# Tuning a minibinder against a Campylobacter kinase-domain protein

The starting design is an 83-residue minibinder that rests two helices and a strand against its target, a phosphoribulokinase/uridine kinase domain-containing protein from Campylobacter.

Target sequence: MSLENLNKTCLEILKEQKRVIIAMSGLGGSGKSTLGKQIRKNGFGSFKPYQIAVIDDDVMSLNLFFIRPKIKFKNEDGCIDDLKPFFRFLPPFIKLVFYINKDLNRLSKADILVFVSTDEATRKARLNKREKDINKIEKLLETKTNTDIKYKYRIDFML

Starting binder: MKEIVKELLKDSIKDLKELAKNPSSKKDHEEVFKAYDKEAKEVLKNNKDFSDEDLQRVLDTFIFIDIIFYYFSKYGTIEFEFD

The predicted pose of the binder on its target:
Amino acid sequence: MSLENLNKTCLEILKEQKRVIIAMSGLGGSGKSTLGKQIRKNGFGSFKPYQIAVIDDDVMSLNLFFIRPKIKFKNEDGCIDDLKPFFRFLPPFIKLVFYINKDLNRLSKADILVFVSTDEATRKARLNKREKDINKIEKLLETKTNTDIKYKYRIDFML
Amino acid sequence: MKEIVKELLKDSIKDLKELAKNPSSKKDHEEVFKAYDKEAKEVLKNNKDFSDEDLQRVLDTFIFIDIIFYYFSKYGTIEFEFD
């Protein structure tokens, strides 16, 4: 899997902005959280881990100088864009913010929408390996995403 | 030098967490930050292993720790992991 297109797109946006907001969505079992953890731990392309904030399941994780803050945001129903005020307080060396969720409910817009998918046979196999409750697996297989947000660029990954 | 910076961060987290327990003023937090900012600059000034960029990253981290306790703690639960 190549993150080259995402890297180039981020660099282009950074010519005009201080920071890039990336919304990343996909169904359970698509690999979006695994990709997010890889990005957080290793960075990608021109971006080092300390330049990247990842919000997955409402937990913001950073890789600062020798510490890794984790902030679990409160769930506030009906509050669109309730994550945006926190972005302006992030250290200026944070260049990329990934918001990773099946449903993109907490941001009305992003610079980039990344949609992570995989074929259904692979997704089912991953869910069966991860989950033991067959009722939960069946529910996850039937779940849909909500990606109704504004964005400038869209990038699709098949994992 | 990694260990010196880690100890400064641990001390600042402890002090700022304690201030957050009381109805402290924004000025009290600024004074704690200024003390650690001055200490960090002195320690890092005497260390050739850190670039000017590394120094700025450390200082920005102190600012963010203060923001976490003064501002973010109202809106979420906070944990820290150390290297």

The binder's first and third helices lie against a hydrophobic target loop, Leu64 to Ile67, and the third also reaches a patch from target Phe86 to Phe93. The binder's strand pairs with the target's strand from Arg68 to Lys72.

All structures here are computed, so every effect on binding is a prediction, not a measurement. Each round makes swaps in the best design so far and is compared with it.

## Round 1: D60E + E81L

Binder Asp60 touches target Pro92 and Phe93, while binder Glu81 forms salt bridges with target Arg68 and Lys70. Which way does predicted binding move? Sharply down, with no reliable bound structure. Leucine cannot form salt bridges, which may explain the loss.

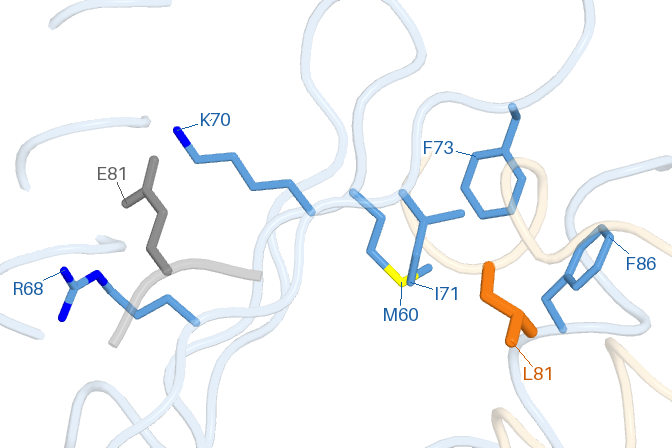
E81L overlaid on the earlier pose near target Arg68 and Lys70, with the old side chain gray, the new one orange and target residues blue. The close-ups each come from a single predicted structure, whose polar contacts are dashed; some don't hold up in repeat predictions, and the text doesn't count them.

## Round 2: L9A + E81D

Binder Leu9 rests on target Ile67, and Glu81 holds its salt bridges. Do these swaps reduce predicted binding? Yes, and the docking becomes uncertain. Both shorten a side chain, so aspartate may keep the charge but lack the reach.

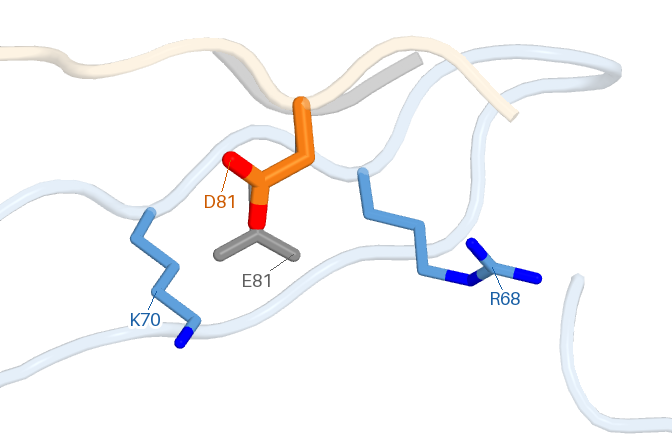
E81D beside target Arg68 and Lys70.

## Round 3: R57Y + T77Y

Binder Arg57 lies against target Tyr50, Phe65 and Phe93, and binder Thr77 pairs with the backbone of target Lys72. Is this an affinity-maturing change? No, predicted affinity erodes badly. No dependable pose emerges, perhaps because a rigid ring fits poorly at either site.

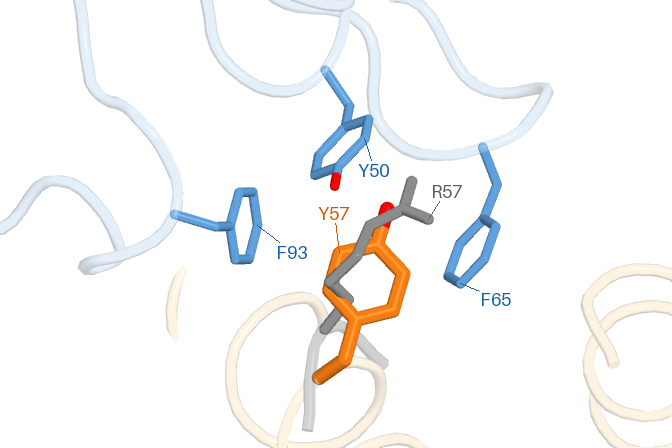
R57Y with target Tyr50, Phe65 and Phe93.

## Round 4: D54W + D60M + F80Y

On the binder, Asp54 grazes target Phe65, Asp60 meets target Pro92 and Phe93, and Phe80 covers target Ile67 and Pro69. Does the trio improve predicted binding? No, it makes it worse. With no trustworthy structure, the cause is unclear.

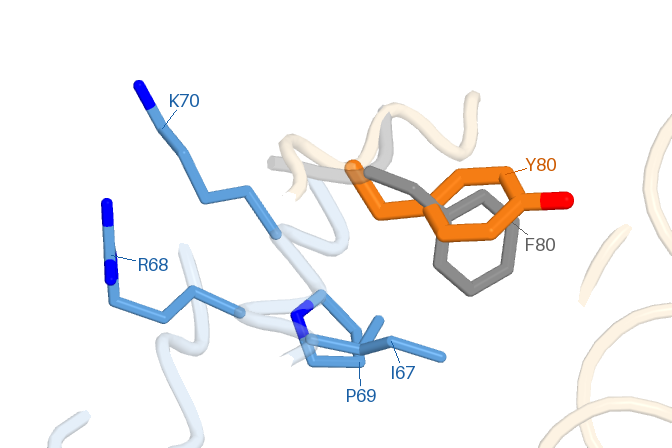
F80Y among target Ile67, Arg68, Pro69 and Lys70.

## Round 5: F64D + I68V

Binder Phe64 nestles among target Leu62, Leu64, Phe89, Leu90 and Pro91, and binder Ile68 touches target Pro69 and Ile71. Where does modelled binding go? Steeply downward, leaving no convincing complex. Burying a charge in this greasy patch is probably costly, and valine also offers less surface.

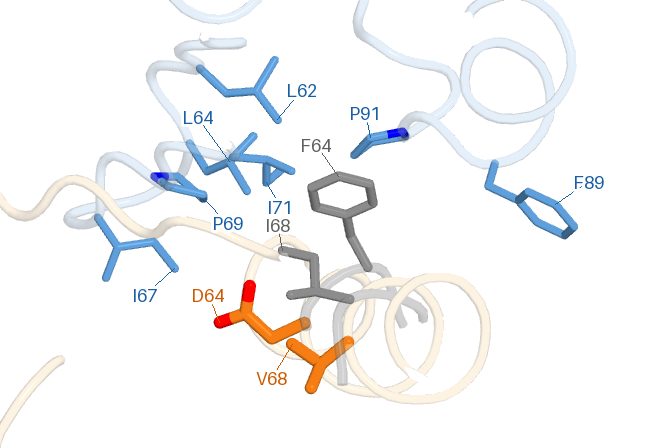
F64D + I68V overlaid on the earlier pose near target Leu62, Leu64, Pro69, Ile71 and Phe89.

## Round 6: D37S + F64Y

Binder Asp37 has no lasting target contact, while Phe64 fills that same patch. Does the pair reduce predicted binding? No, it increases it, and both swaps carry forward.

Tyr64 shifts toward target Pro91, Pro92 and Phe93, binder Asp54 settles onto target Phe65, and Ser37 stays clear of the target. An aromatic ring against prolines is a plausible benefit, though neither swap is tested alone.

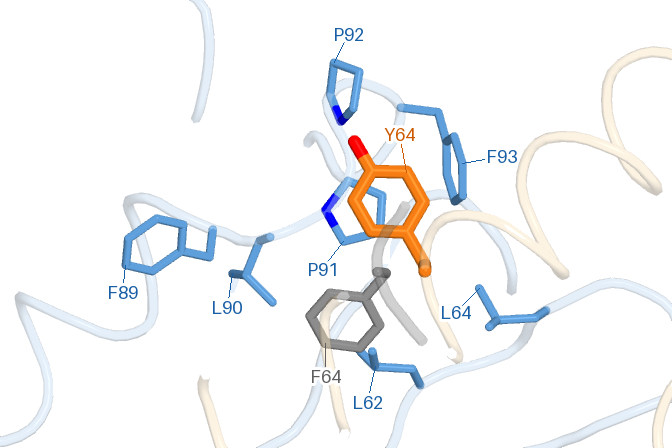
F64Y with target Leu62, Leu64 and Phe89 through Phe93.

## Round 7: E53K + E81M

Binder Glu53 brushes target Tyr50, and Glu81 now forms its salt bridge with target Lys70. Do these swaps mature affinity? No, computed affinity falls heavily and the binder's placement becomes doubtful. Removing two acids may be a poor match for the target's basic strand.

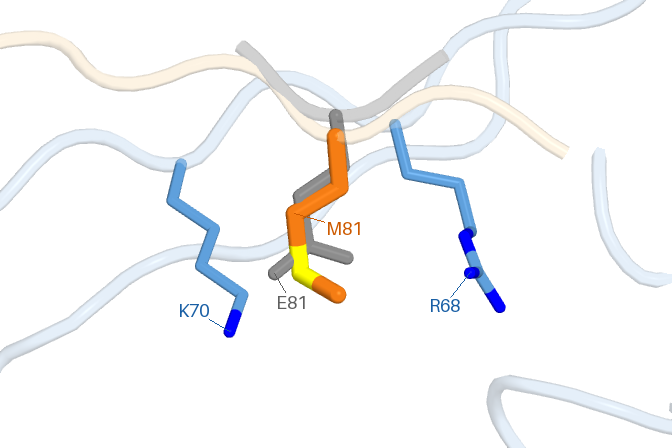
E81M beside target Arg68 and Lys70.

## Round 8: I78G + F80V

In the binder's strand, Ile78 skims target Lys70 and Ile71, and Phe80 covers target Ile67 and Pro69. Is binding predicted to improve? No, it gets much worse, with no settled pose. Glycine probably loosens the strand, while valine covers less than a ring.

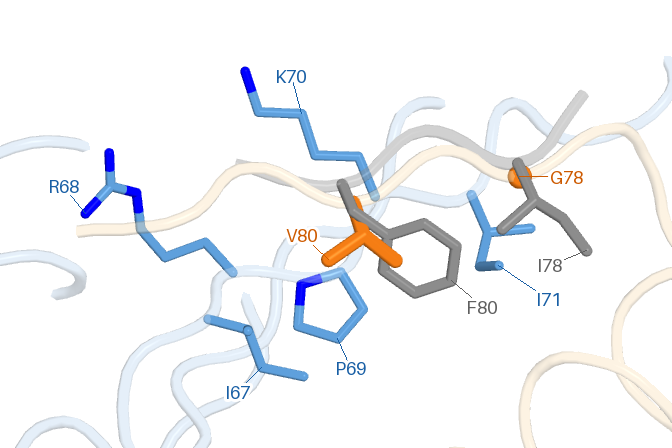
I78G + F80V along target Ile67 through Ile71.

## Round 9: I13M + S73N

Binder Ile13 only just reaches target Ile67, and binder Ser73 has no regular partner on the target. Which direction does predicted binding take? Far downward, without a credible complex. These slight contacts do not explain the drop.

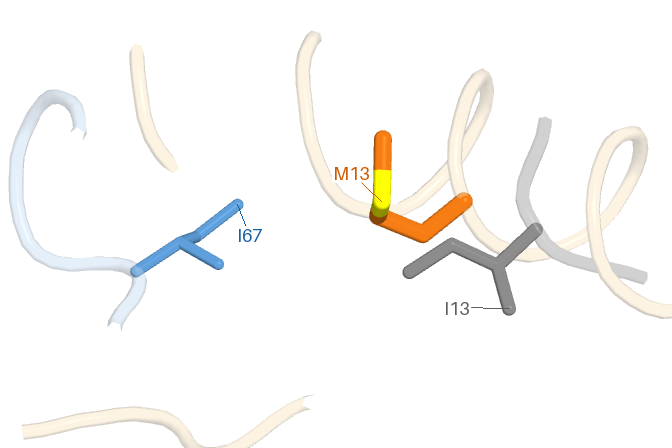
I13M near target Ile67.

## Round 10: F33N + T77D

Binder Phe33 makes no consistent target contact, and Thr77 pairs with target Lys72. Do the swaps reduce predicted binding? No, it holds about level, and neither is kept. Asn33 remains off the interface and Asp77 retains the backbone hydrogen bond, which needs no particular side chain.

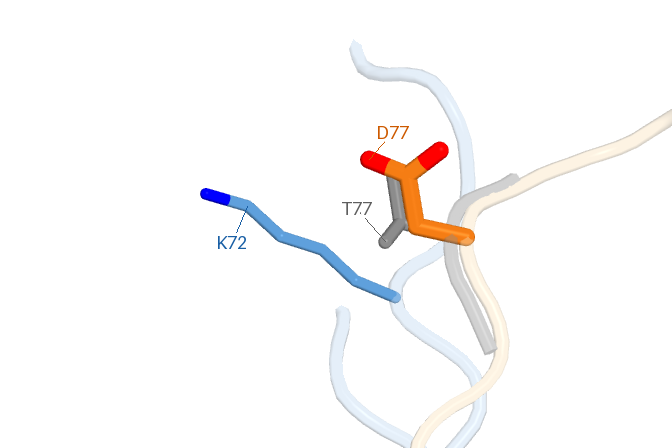
T77D beside target Lys72.

## Round 11: D60K + F80R + E81I

On the binder, Asp60 touches target Phe93, Phe80 covers target Ile67 and Pro69, and Glu81 bridges to target Lys70. Would this count as affinity maturation? No, predicted affinity drops steeply and no reliable pose remains. Added positive charge near target Arg68 and Lys70 likely compounds the loss of the salt bridge.

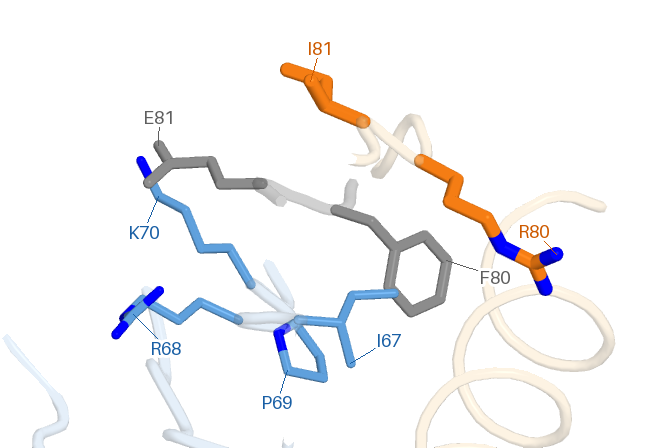
F80R + E81I overlaid on the earlier pose along target Ile67 through Lys70.

## Round 12: L9Y + E79G

Binder Leu9 now grazes target Phe65 and Phe66, and binder Glu79 pairs with the backbone of target Lys70. Does modelled binding improve? No, it worsens greatly, and the docking is uncertain. Glycine can still make backbone bonds, but its flexibility may unsettle the strand.

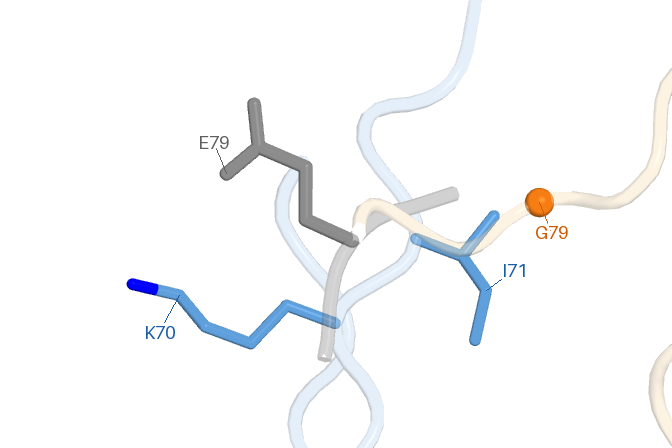
E79G overlaid on the earlier pose beside target Lys70 and Ile71.

## Round 13: L9Y + D60F

Binder Leu9 lightly touches target Phe65 and Phe66, and Asp60 meets target Phe93. Which way does predicted binding shift? Upward, and both swaps join the best design so far.

Tyr9 hydrogen-bonds to the backbone of target Phe65 and rests on target Ile67, while Phe60 covers target Pro91, Pro92 and Phe93. Binder Tyr64 loses target Phe93, and binder Ile65 loses target Ile67. The new rings seem to suit these hydrophobic surfaces, and Tyr9's presence here points to E79G as the likelier problem in round 12.

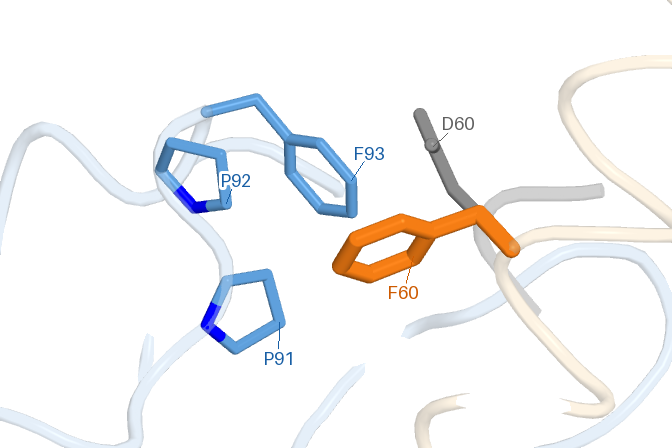
D60F with target Pro91, Pro92 and Phe93.

## Round 14: K6Q + Y71E + K74P

On the binder, Lys6 brushes target Phe66, Tyr71 leans on target Phe89, and Lys74 makes a backbone hydrogen bond to the target's own Lys74. Do these swaps reduce predicted binding? No, they increase it, and all three are kept.

Gln6 hydrogen-bonds to the backbone of target Phe66, and binder Tyr9 gains contact with that residue. Glu71 and Pro74 keep their predecessors' contacts, while binder Thr61 and Asp83 lose their bonds to the target loop's backbone. The new bond may help, as may shedding two lysines against a basic site, but the contributions cannot be separated.

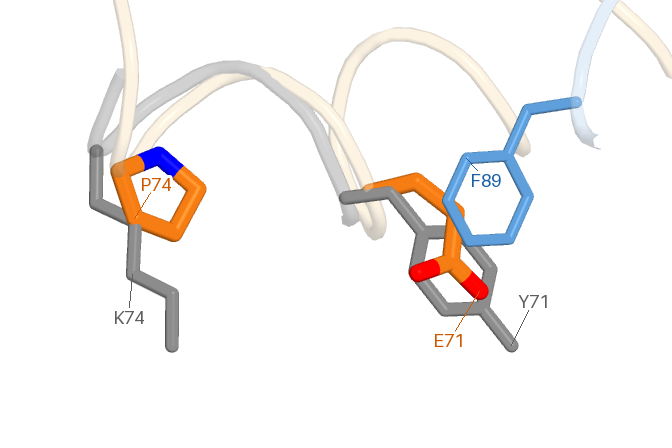
Y71E + K74P with target Phe89.

## Round 15: K41L + T77H

Binder Lys41 has no steady hold on the target, and Thr77 pairs with target Lys72. Does this mature affinity? No, predicted affinity erodes. His77 keeps the pairing, Leu41 stays clear, and binder Thr61 regains a bond to the backbone of target Phe65, so the contacts leave the decline unexplained.

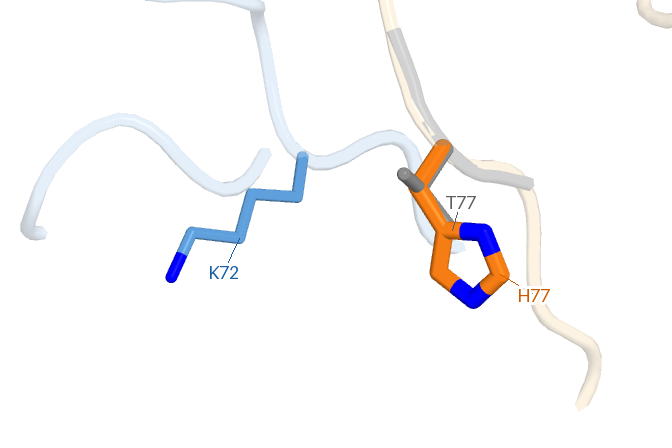
T77H beside target Lys72.

## Round 16: V5I + S73A

Binder Val5 rests on target Phe66, and Ser73 has no regular target contact. Does predicted binding improve? No, the change is roughly neutral and is not kept. Ile5 appears to do valine's job, Ala73 makes no lasting contact, and binder Phe50 picks up target Phe65 without evident benefit.

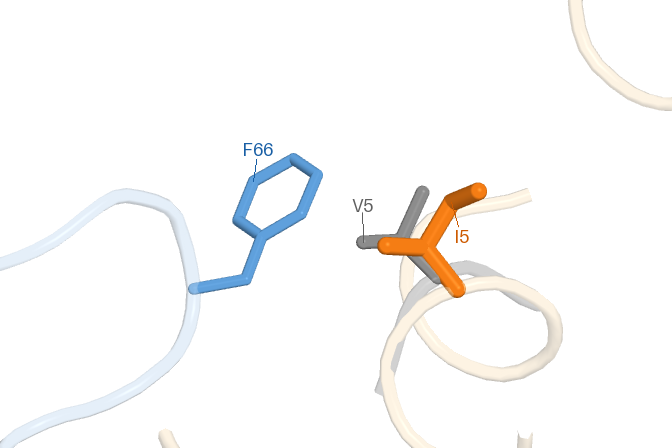
V5I beside target Phe66.

## Round 17: R57L + E79M

Binder Arg57 lies on target Phe65, and Glu79 pairs with target Lys70. Where does computed binding head? Sharply down, with no dependable complex. The strand may miss its negative charge, or leucine may substitute poorly for arginine's long side chain.

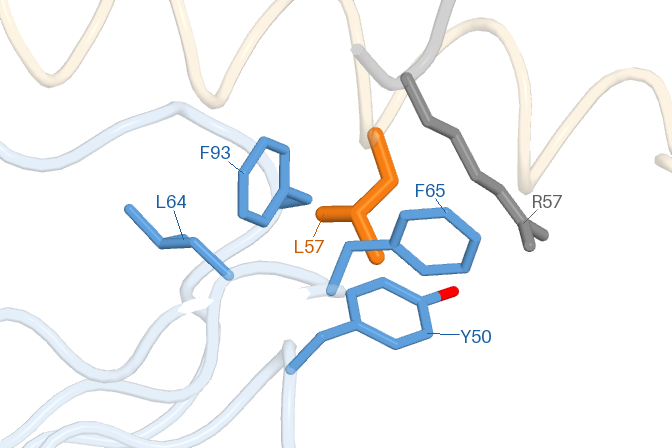
R57L with target Tyr50, Leu64, Phe65 and Phe93.

## Round 18: K2I + F82I

Binder Lys2 touches target Phe66, and binder Phe82 touches target Ile67. Does the pair reduce predicted binding? Yes, greatly, and the pose becomes unreliable. Isoleucine is shorter than either residue and may fail to reach the loop.

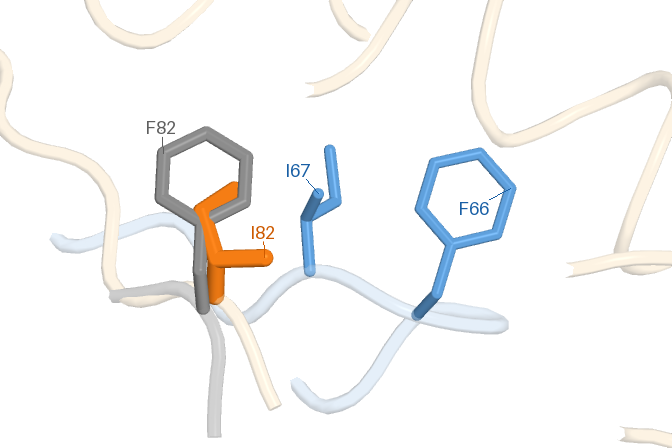
F82I near target Phe66 and Ile67.

## The best design overall

The round 14 design finishes on top, carrying K6Q + L9Y + D37S + D60F + F64Y + Y71E + K74P. It is predicted to bind far better than the start, with a confidently modelled interface.

Final binder: MKEIVQELYKDSIKDLKELAKNPSSKKDHEEVFKAYSKEAKEVLKNNKDFSDEDLQRVLFTFIYIDIIFYEFSPYGTIEFEFD

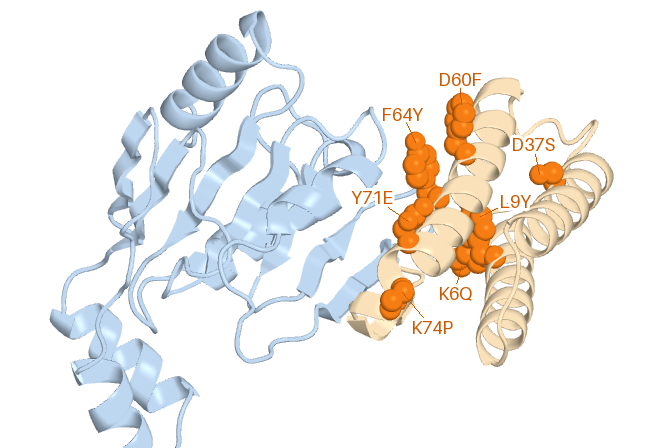
The final complex, with the target pale blue, the binder pale orange and side chains that differ from the start as orange spheres.

## What this target wants

Since swaps always come in groups, lessons about single positions are inferences.

The predictions favor a paired strand at binder positions 77, 79 and 81, with glutamate at 79 and 81. Every variant replacing either one fares worse, even with aspartate at 81, where glutamate reaches target Arg68 and Lys70. Phe80 and Phe82 cover target Ile67 and are best left in place.

Around target Phe65 and Phe66, the models favor packing from binder Val5, Arg57 and Val58, plus side chains that hydrogen-bond to the loop's backbone, as Gln6 and Tyr9 do.

Toward the target's prolines, they favor aromatic rings at binder positions 60 and 64, although Phe60 is not among the final model's steady contacts. Binder Ile68, Phe72 and Tyr75 supply further hydrophobic packing around target Ile71 and Phe86.

The predictions argue against glycine in the binder's strand, lost acids or added positive charge near the target's basic residues, and small or charged replacements for the rings at binder positions 64 and 80.